# Binding a nanobody to ribosomal protein uL24

A proline, lying among hydrophobic side chains with a lysine next door, marks this site on large ribosomal subunit protein uL24 from Planctomycetota. The binder is a nanobody, which approaches with its three variable loops, CDR1 to CDR3.

Target sequence: MNFRINDEVIVISGASKGHQGKIIKIDRDAKKVIVEGAAKVWKHVRQSQKNPQGGRLSKEMPISASNVMIVDPSTGKPSRIGLRFLQDGSKERFAKQSGTSLGQVSPAKSSRAAK

Starting nanobody: QVQLVESGGGSVQAGGSLRLSCAASGRTSSIISMAWFRQAPGKERENVAVIIIATGSPYYAESVKGRFTISRDNAKNTVYLQMNSLKPEDTAVYYCAAVVFDDDSDSPVDFDQYWGQGTQVTVSS

Every structure and effect described here comes from computation, and none is measured. Residues are numbered sequentially along each chain, without an antibody numbering scheme. Substitutions are always in the binder, and each variant is built on and compared with the template, the best design so far.

## The CDR2 edge and the hydrophobic patch

Problem: Binder Thr55 hydrogen-bonds to target Glu8 and rests against it and Lys22. If we change Thr55 to Ile, does predicted binding go down?

Solution: Yes, it drops, and the model finds no reliable docking. Isoleucine keeps the branched shape but lacks the hydroxyl, which probably matters beside a carboxylate.

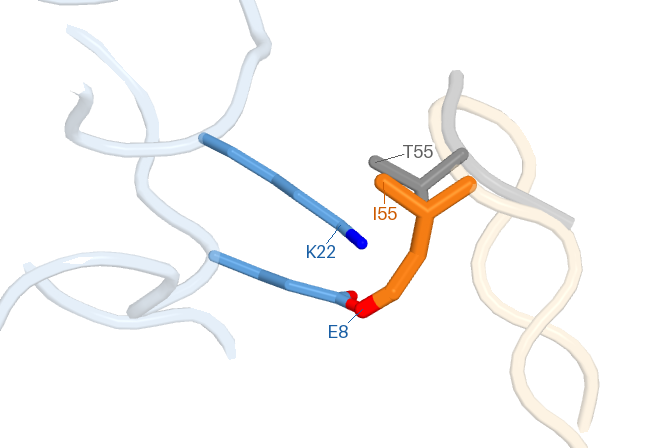
Thr55 to Ile beside target Glu8 and Lys22, with the old side chain gray, the new one orange and target residues blue. Only one of the repeated predictions is pictured each time, with dashes for its possible hydrogen bonds; the text goes by what most predictions agree on, which may be fewer bonds.

Problem: Binder Phe111 lies against target Lys77 and Pro78. Does Phe111 to Tyr improve predicted binding?

Solution: Yes, it improves, and this variant becomes the template. The ring keeps both partners, while binder Val50 and Ser105 lose contacts elsewhere. The hydroxyl may suit a partly exposed position, though the contacts do not explain the gain.

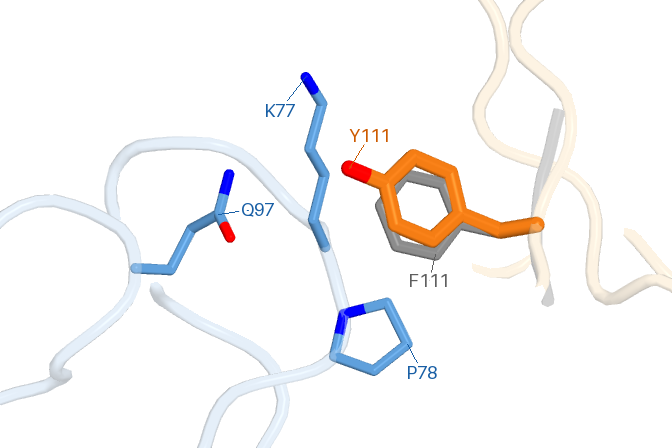
Phe111 to Tyr with target Lys77, Pro78 and Gln97.

Problem: Binder Ile32 nestles among target Ile10, Gln20, Val71 and Pro78, and binder Phe101 covers target Ile10, Lys17 and Gly18. What do Ile32 to Leu and Phe101 to Asp do to the complex's predicted strength?

Solution: They weaken it greatly, leaving the docking uncertain. A charge against hydrophobic target Ile10 is plausibly costly, but either substitution could be responsible.

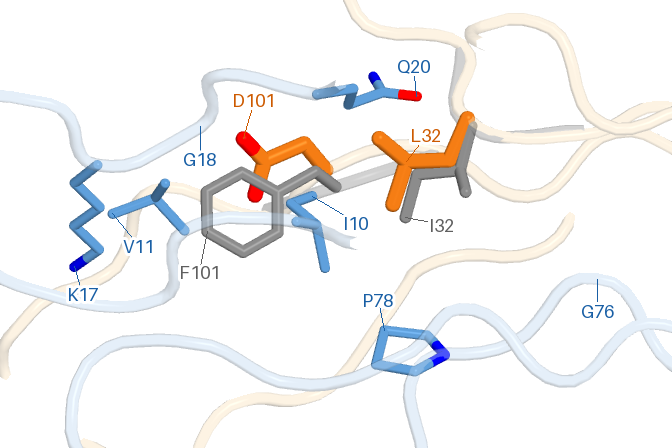
Ile32 to Leu and Phe101 to Asp, overlaid on the template's pose near target Ile10, Lys17, Gln20 and Pro78.

## CDR3 and the neighboring CDR2 contacts

Problem: In this template, binder Val109 contacts target Met69. With Val109 to Trp, should we expect a better binder?

Solution: No, expect a steep decline. Tryptophan reaches target Met69 and Arg80, and binder Pro108 now meets target Ile12. Perhaps the loop, as it stands, cannot seat the large ring comfortably.

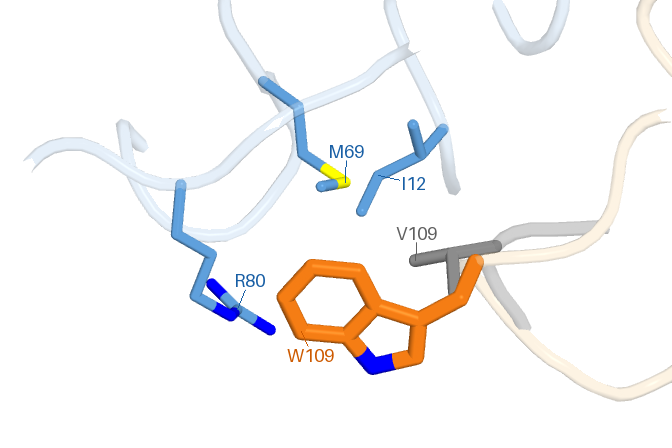
Val109 to Trp with target Ile12, Met69 and Arg80.

Problem: Binder Ile52 sits on target Glu8 and Val71; binder Val99 leans on target Lys77, which binder Gln113 grazes. If we change Ile52 to Tyr, Val99 to Trp and Gln113 to Glu, does predicted binding go down?

Solution: Yes, sharply, with no dependable pose. Two large rings may crowd the interface, although the three effects cannot be separated.

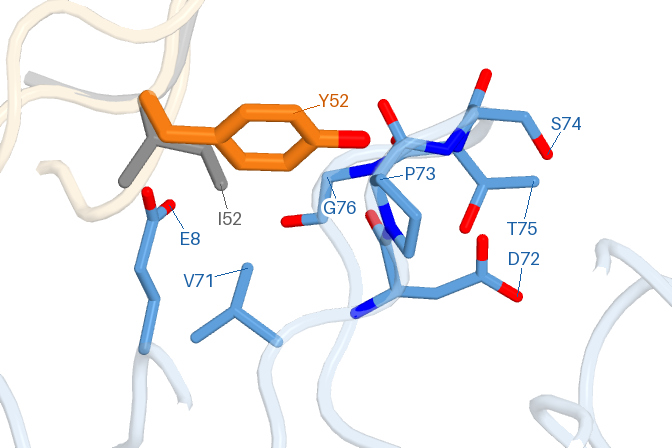
Ile52 to Tyr, overlaid on the template's pose near target Glu8, Val71 and Pro73.

Problem: Binder Asp103 only brushes target Lys17. Does Asp103 to Tyr improve predicted binding?

Solution: No, it is on a par, so the template stays. Tyrosine lies against target Gly18 and its backbone hydrogen-bonds to target Lys17. Added contacts need not bring a net gain.

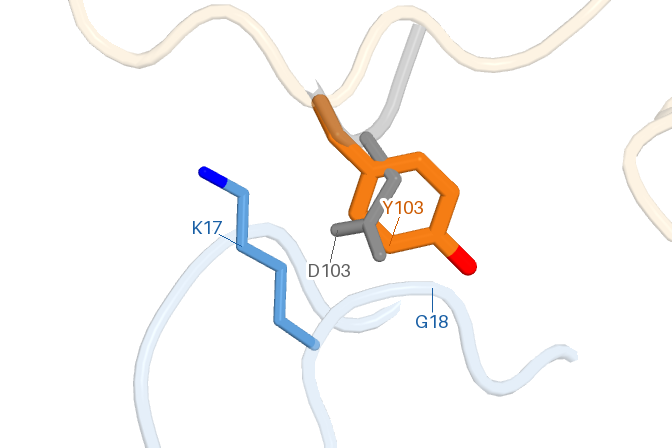
Asp103 to Tyr with target Lys17 and Gly18.

Problem: Binder Ser105 skims target Lys17, binder Val109 meets target Met69, and binder Tyr111 covers target Lys77 and Pro78. What do Ser105 to Asp, Val109 to Phe and Tyr111 to Trp do to predicted strength?

Solution: Nothing notable, and none is kept. Phe109 reaches target Ile10, Ile12 and Pro78, Trp111 keeps tyrosine's partners, and Asp105 remains marginal. Gains and losses might cancel.

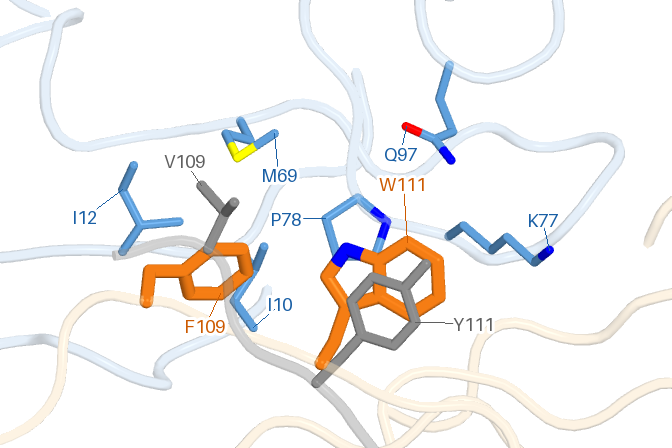
Val109 to Phe and Tyr111 to Trp with target Ile10, Ile12, Lys77 and Pro78.

## Around the target's Pro73 to Pro78 stretch and Glu8

Problem: Binder Val50 lightly touches target Pro73 through Gly76, and binder Ser57 hydrogen-bonds to target Glu8. With Val50 to Ile and Ser57 to Thr, should we expect improvement?

Solution: No, expect a large decline, with no settled docking. Each substitution adds just one carbon, suggesting that at least one position is short of room.

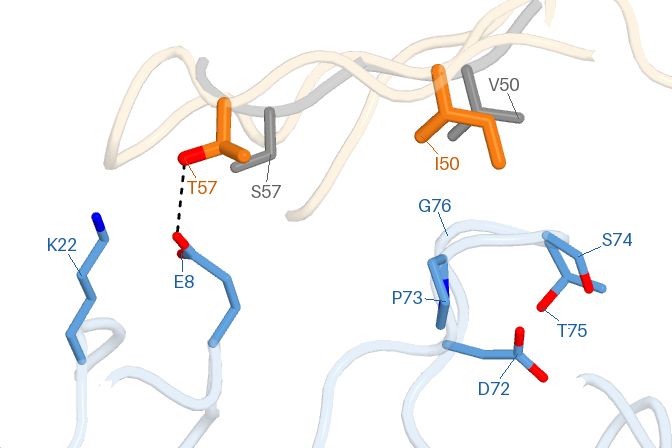
Val50 to Ile and Ser57 to Thr with target Glu8 and Pro73 through Gly76.

Problem: Binder Pro108 grazes target Ile12, and binder Tyr111 rests on target Lys77 and Pro78. If we change Pro108 to Ser and Tyr111 to Trp, does predicted binding go down?

Solution: Yes, it drops. Ser108 makes no lasting contact, Trp111 keeps both partners, and binder Ser105 regains a backbone hydrogen bond to target Lys17. These contacts leave the decline unexplained.

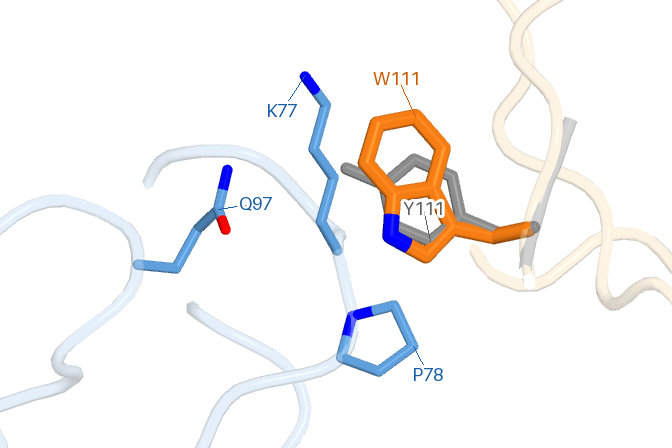
Tyr111 to Trp with target Lys77, Pro78 and Gln97.

Problem: Binder Ile32 sits in the hydrophobic patch, while binder Val99 and Tyr111 flank target Lys77. Do Ile32 to Tyr, Val99 to Thr and Tyr111 to Lys improve predicted binding?

Solution: No, it declines badly, and the pose becomes unreliable. Crowding at 32, lost hydrophobic contact at 99 and repulsion between Lys111 and target Lys77 are all possible causes.

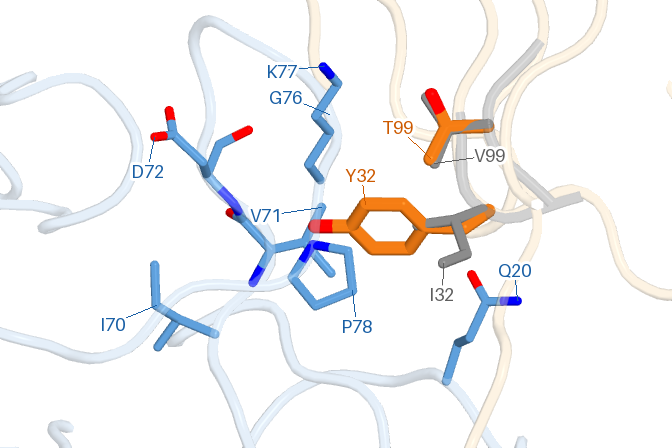
Ile32 to Tyr and Val99 to Thr, overlaid on the template's pose near target Val71, Lys77 and Pro78.

Problem: Binder Ser57 donates a hydrogen bond to target Glu8. What does Ser57 to Pro do to predicted strength?

Solution: It weakens it. Proline makes no stable contact, and binder Thr55 stops packing against target Glu8. Contacts gained by binder Val50 and Gln113 apparently cannot make up for this loosened grip.

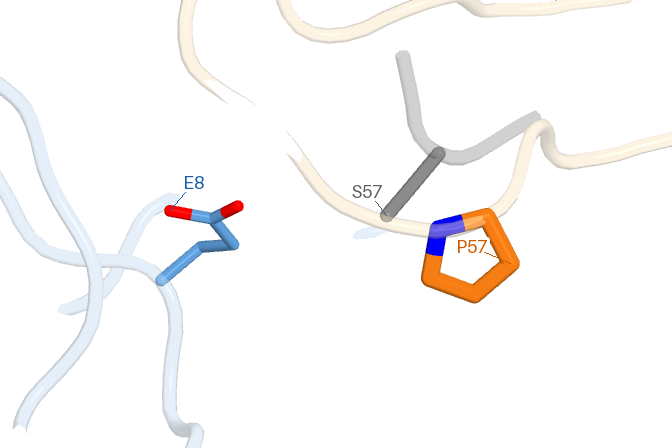
Ser57 to Pro beside target Glu8.

Problem: Binder Ser30 brushes target Gln20, binder Val50 skims target Pro73 through Gly76, and binder Tyr111 covers target Lys77 and Pro78. With Ser30 to Ala, Val50 to Tyr and Tyr111 to Ala, should we expect improvement?

Solution: No, expect a severe decline, without a trustworthy pose. Added bulk at 50 or the missing ring at 111 could account for it, but neither is tested alone.

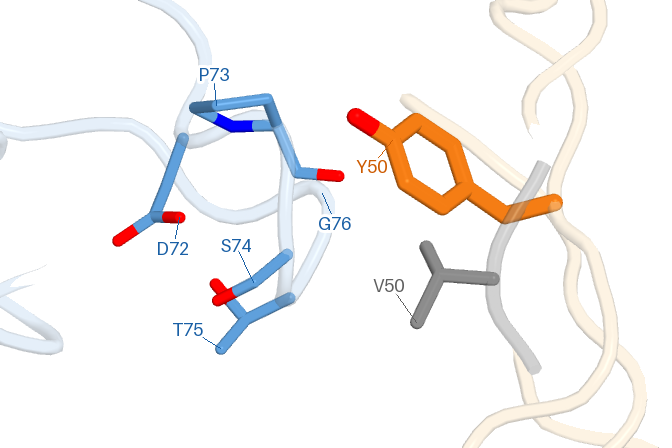
Val50 to Tyr with target Asp72 through Gly76.

Problem: Binder Ser33 sits against target Gly76 and hydrogen-bonds to its backbone. If we change Ser33 to Gln, does predicted binding go down?

Solution: Yes, steeply, and no convincing docking remains. Glycine allows a very close approach, and glutamine is probably too long for the gap.

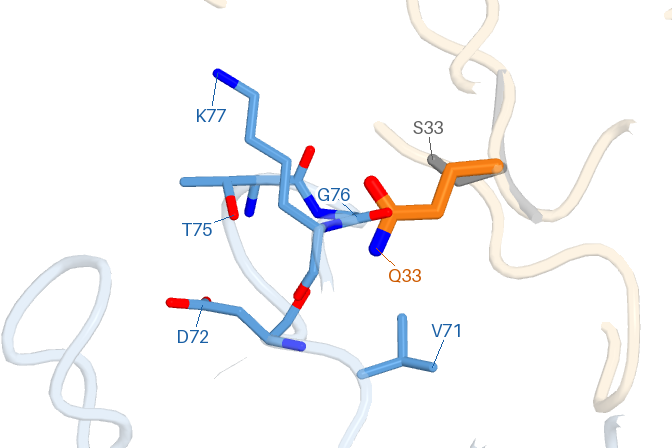
Ser33 to Gln, overlaid on the template's pose near target Val71, Thr75 and Gly76.

## The CDR3 loop and its supporting contacts

Problem: Binder Ser107 has no consistent partner, and binder Val109 contacts target Met69. Do Ser107 to Gly and Val109 to Trp improve predicted binding?

Solution: Yes, and this variant becomes the template. Trp109 now spreads over target Ile12, Met69 and Pro78, while Gly107 grazes target Lys17. Since tryptophan alone does badly on the same template, glycine's flexibility probably lets the ring settle. Glycine alone is untested.

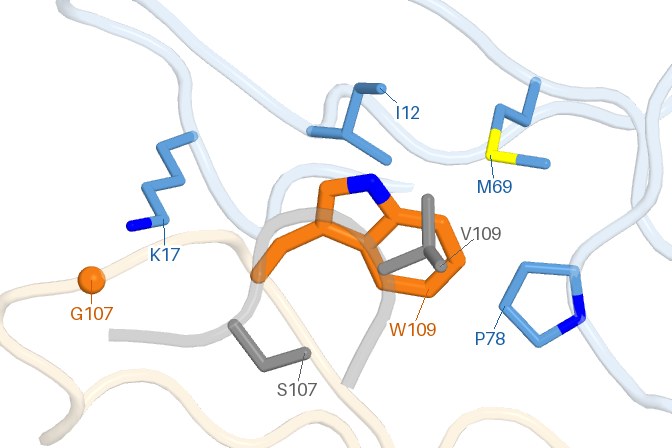
Val109 to Trp and Ser107 to Gly with target Ile12, Lys17, Met69 and Pro78.

Problem: Binder Ser33 and Thr55 hydrogen-bond to target Gly76 and Glu8 respectively, and binder Ser105 brushes target Lys17. What do Ser33 to Thr, Thr55 to Ser and Ser105 to Thr do to predicted strength?

Solution: They weaken it greatly, leaving the pose in doubt. Every hydroxyl survives, so shape probably matters too, perhaps in the narrow gap at 33.

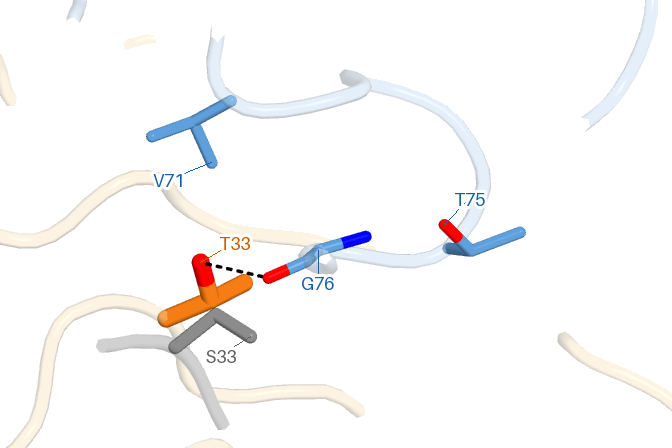
Ser33 to Thr with target Val71, Thr75 and Gly76.

Problem: Binder Ile32 occupies the hydrophobic patch, binder Ala54 meets target Gln20, and binder Trp109 covers target Ile12, Met69 and Pro78. With Ile32 to Leu, Ala54 to Gln and Trp109 to Ile, should we expect improvement?

Solution: No, expect a large decline. All three keep their partners, and Leu32 adds target Lys77. The fit may be poorer, but the contacts do not show why.

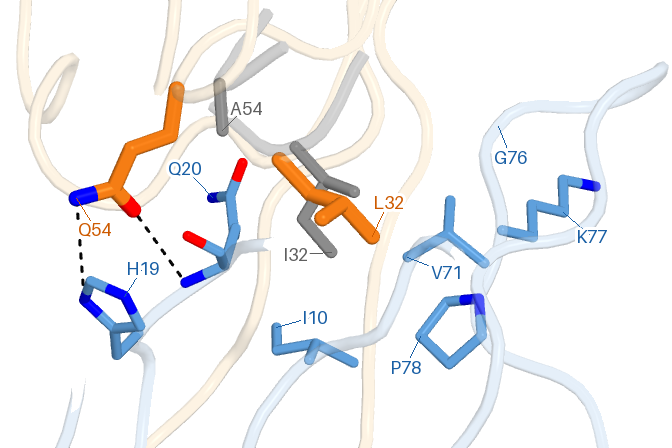
Ile32 to Leu and Ala54 to Gln with target Ile10, Gln20, Val71 and Pro78.

Problem: Binder Pro108 now has no regular contact with the target. If we change Pro108 to Ser, does predicted binding go down?

Solution: No, it holds steady, and the template stays. Serine's backbone hydrogen-bonds to target Lys17, another contact with this lysine that brings no clear benefit.

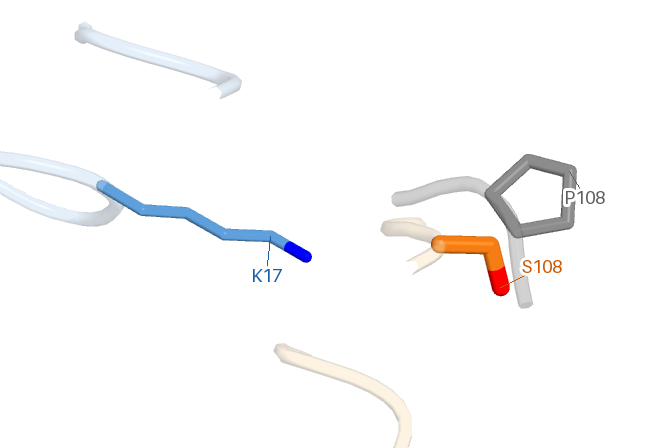
Pro108 to Ser beside target Lys17.

Problem: Binder Asp104, Asp110 and Asp112 make no lasting target contacts. Do Asp104 to Asn, Asp110 to Ser and Asp112 to Glu improve predicted binding?

Solution: Yes, and all three enter the template. None gains a steady partner, so the effect seems indirect. Removing two negative charges may ease repulsion within this acidic loop.

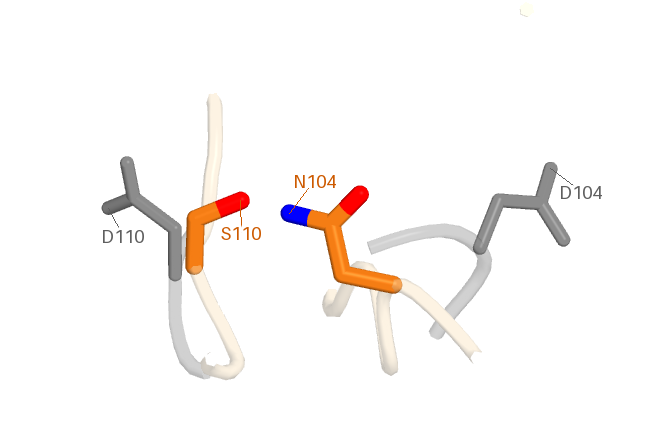
Asp104 to Asn and Asp110 to Ser, with no target residue near enough to draw.

Problem: Binder Pro58 has no steady partner, and binder Tyr111 lies on target Lys77 and Pro78. What do Pro58 to Ala and Tyr111 to Glu do to predicted strength?

Solution: They weaken it severely, and the docking is unresolved. A possible salt bridge seems a poor trade for the ring, though losing proline may also unsettle CDR2.

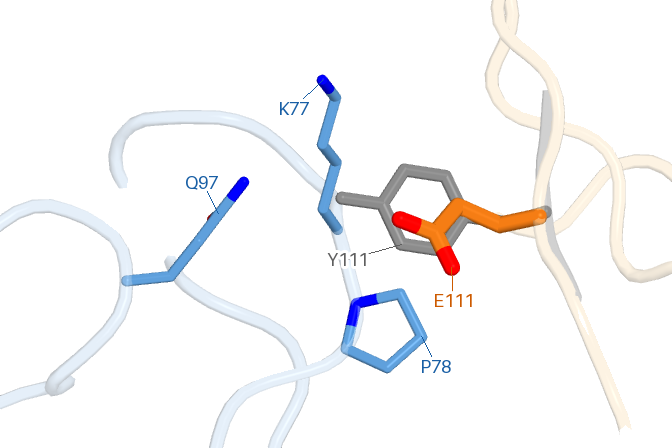
Tyr111 to Glu with target Lys77, Pro78 and Gln97.

## What the site asks of a binder

The best design carries Asp104 to Asn, Ser107 to Gly, Val109 to Trp, Asp110 to Ser, Phe111 to Tyr and Asp112 to Glu. It is predicted to bind far better than the start, with a confidently modelled interface.

Final nanobody: QVQLVESGGGSVQAGGSLRLSCAASGRTSSIISMAWFRQAPGKERENVAVIIIATGSPYYAESVKGRFTISRDNAKNTVYLQMNSLKPEDTAVYYCAAVVFDDNSDGPWSYEQYWGQGTQVTVSS

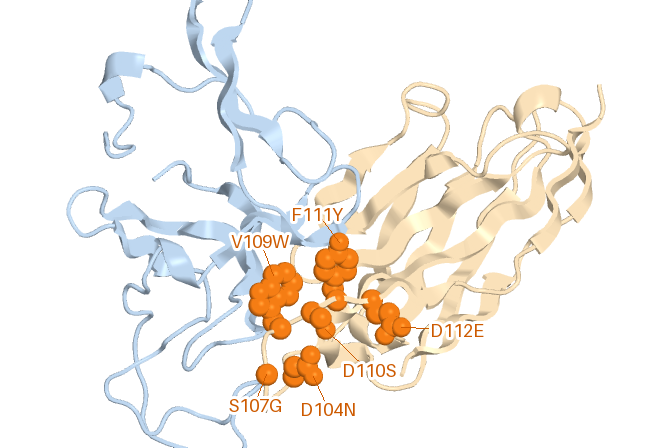
The final complex, with the target pale blue, the binder pale orange and side chains that differ from the start as orange spheres.

The predictions favor hydrophobic cover for target Ile10, Ile12, Met69, Val71 and Pro78, supplied by binder Ile32, Ile52, Phe101 and Trp109, the last paired with Gly107. Against target Lys77 and Pro78 they favor a ring at binder position 111, with tyrosine ahead of phenylalanine. Around this core they favor short hydroxyl-bearing side chains: binder Ser33 for the backbone of target Gly76, and binder Thr55 and Ser57 for target Glu8. A somewhat less acidic CDR3 also appears helpful.

They disfavor lengthening binder Ser33, removing the hydroxyls at 55 or 57, and introducing Trp109 without Gly107. On weaker evidence from combined substitutions, they also argue against reshaping Ile32, adding bulk at 50, 52 or 99, and replacing the rings at 101 or 111 with charged side chains.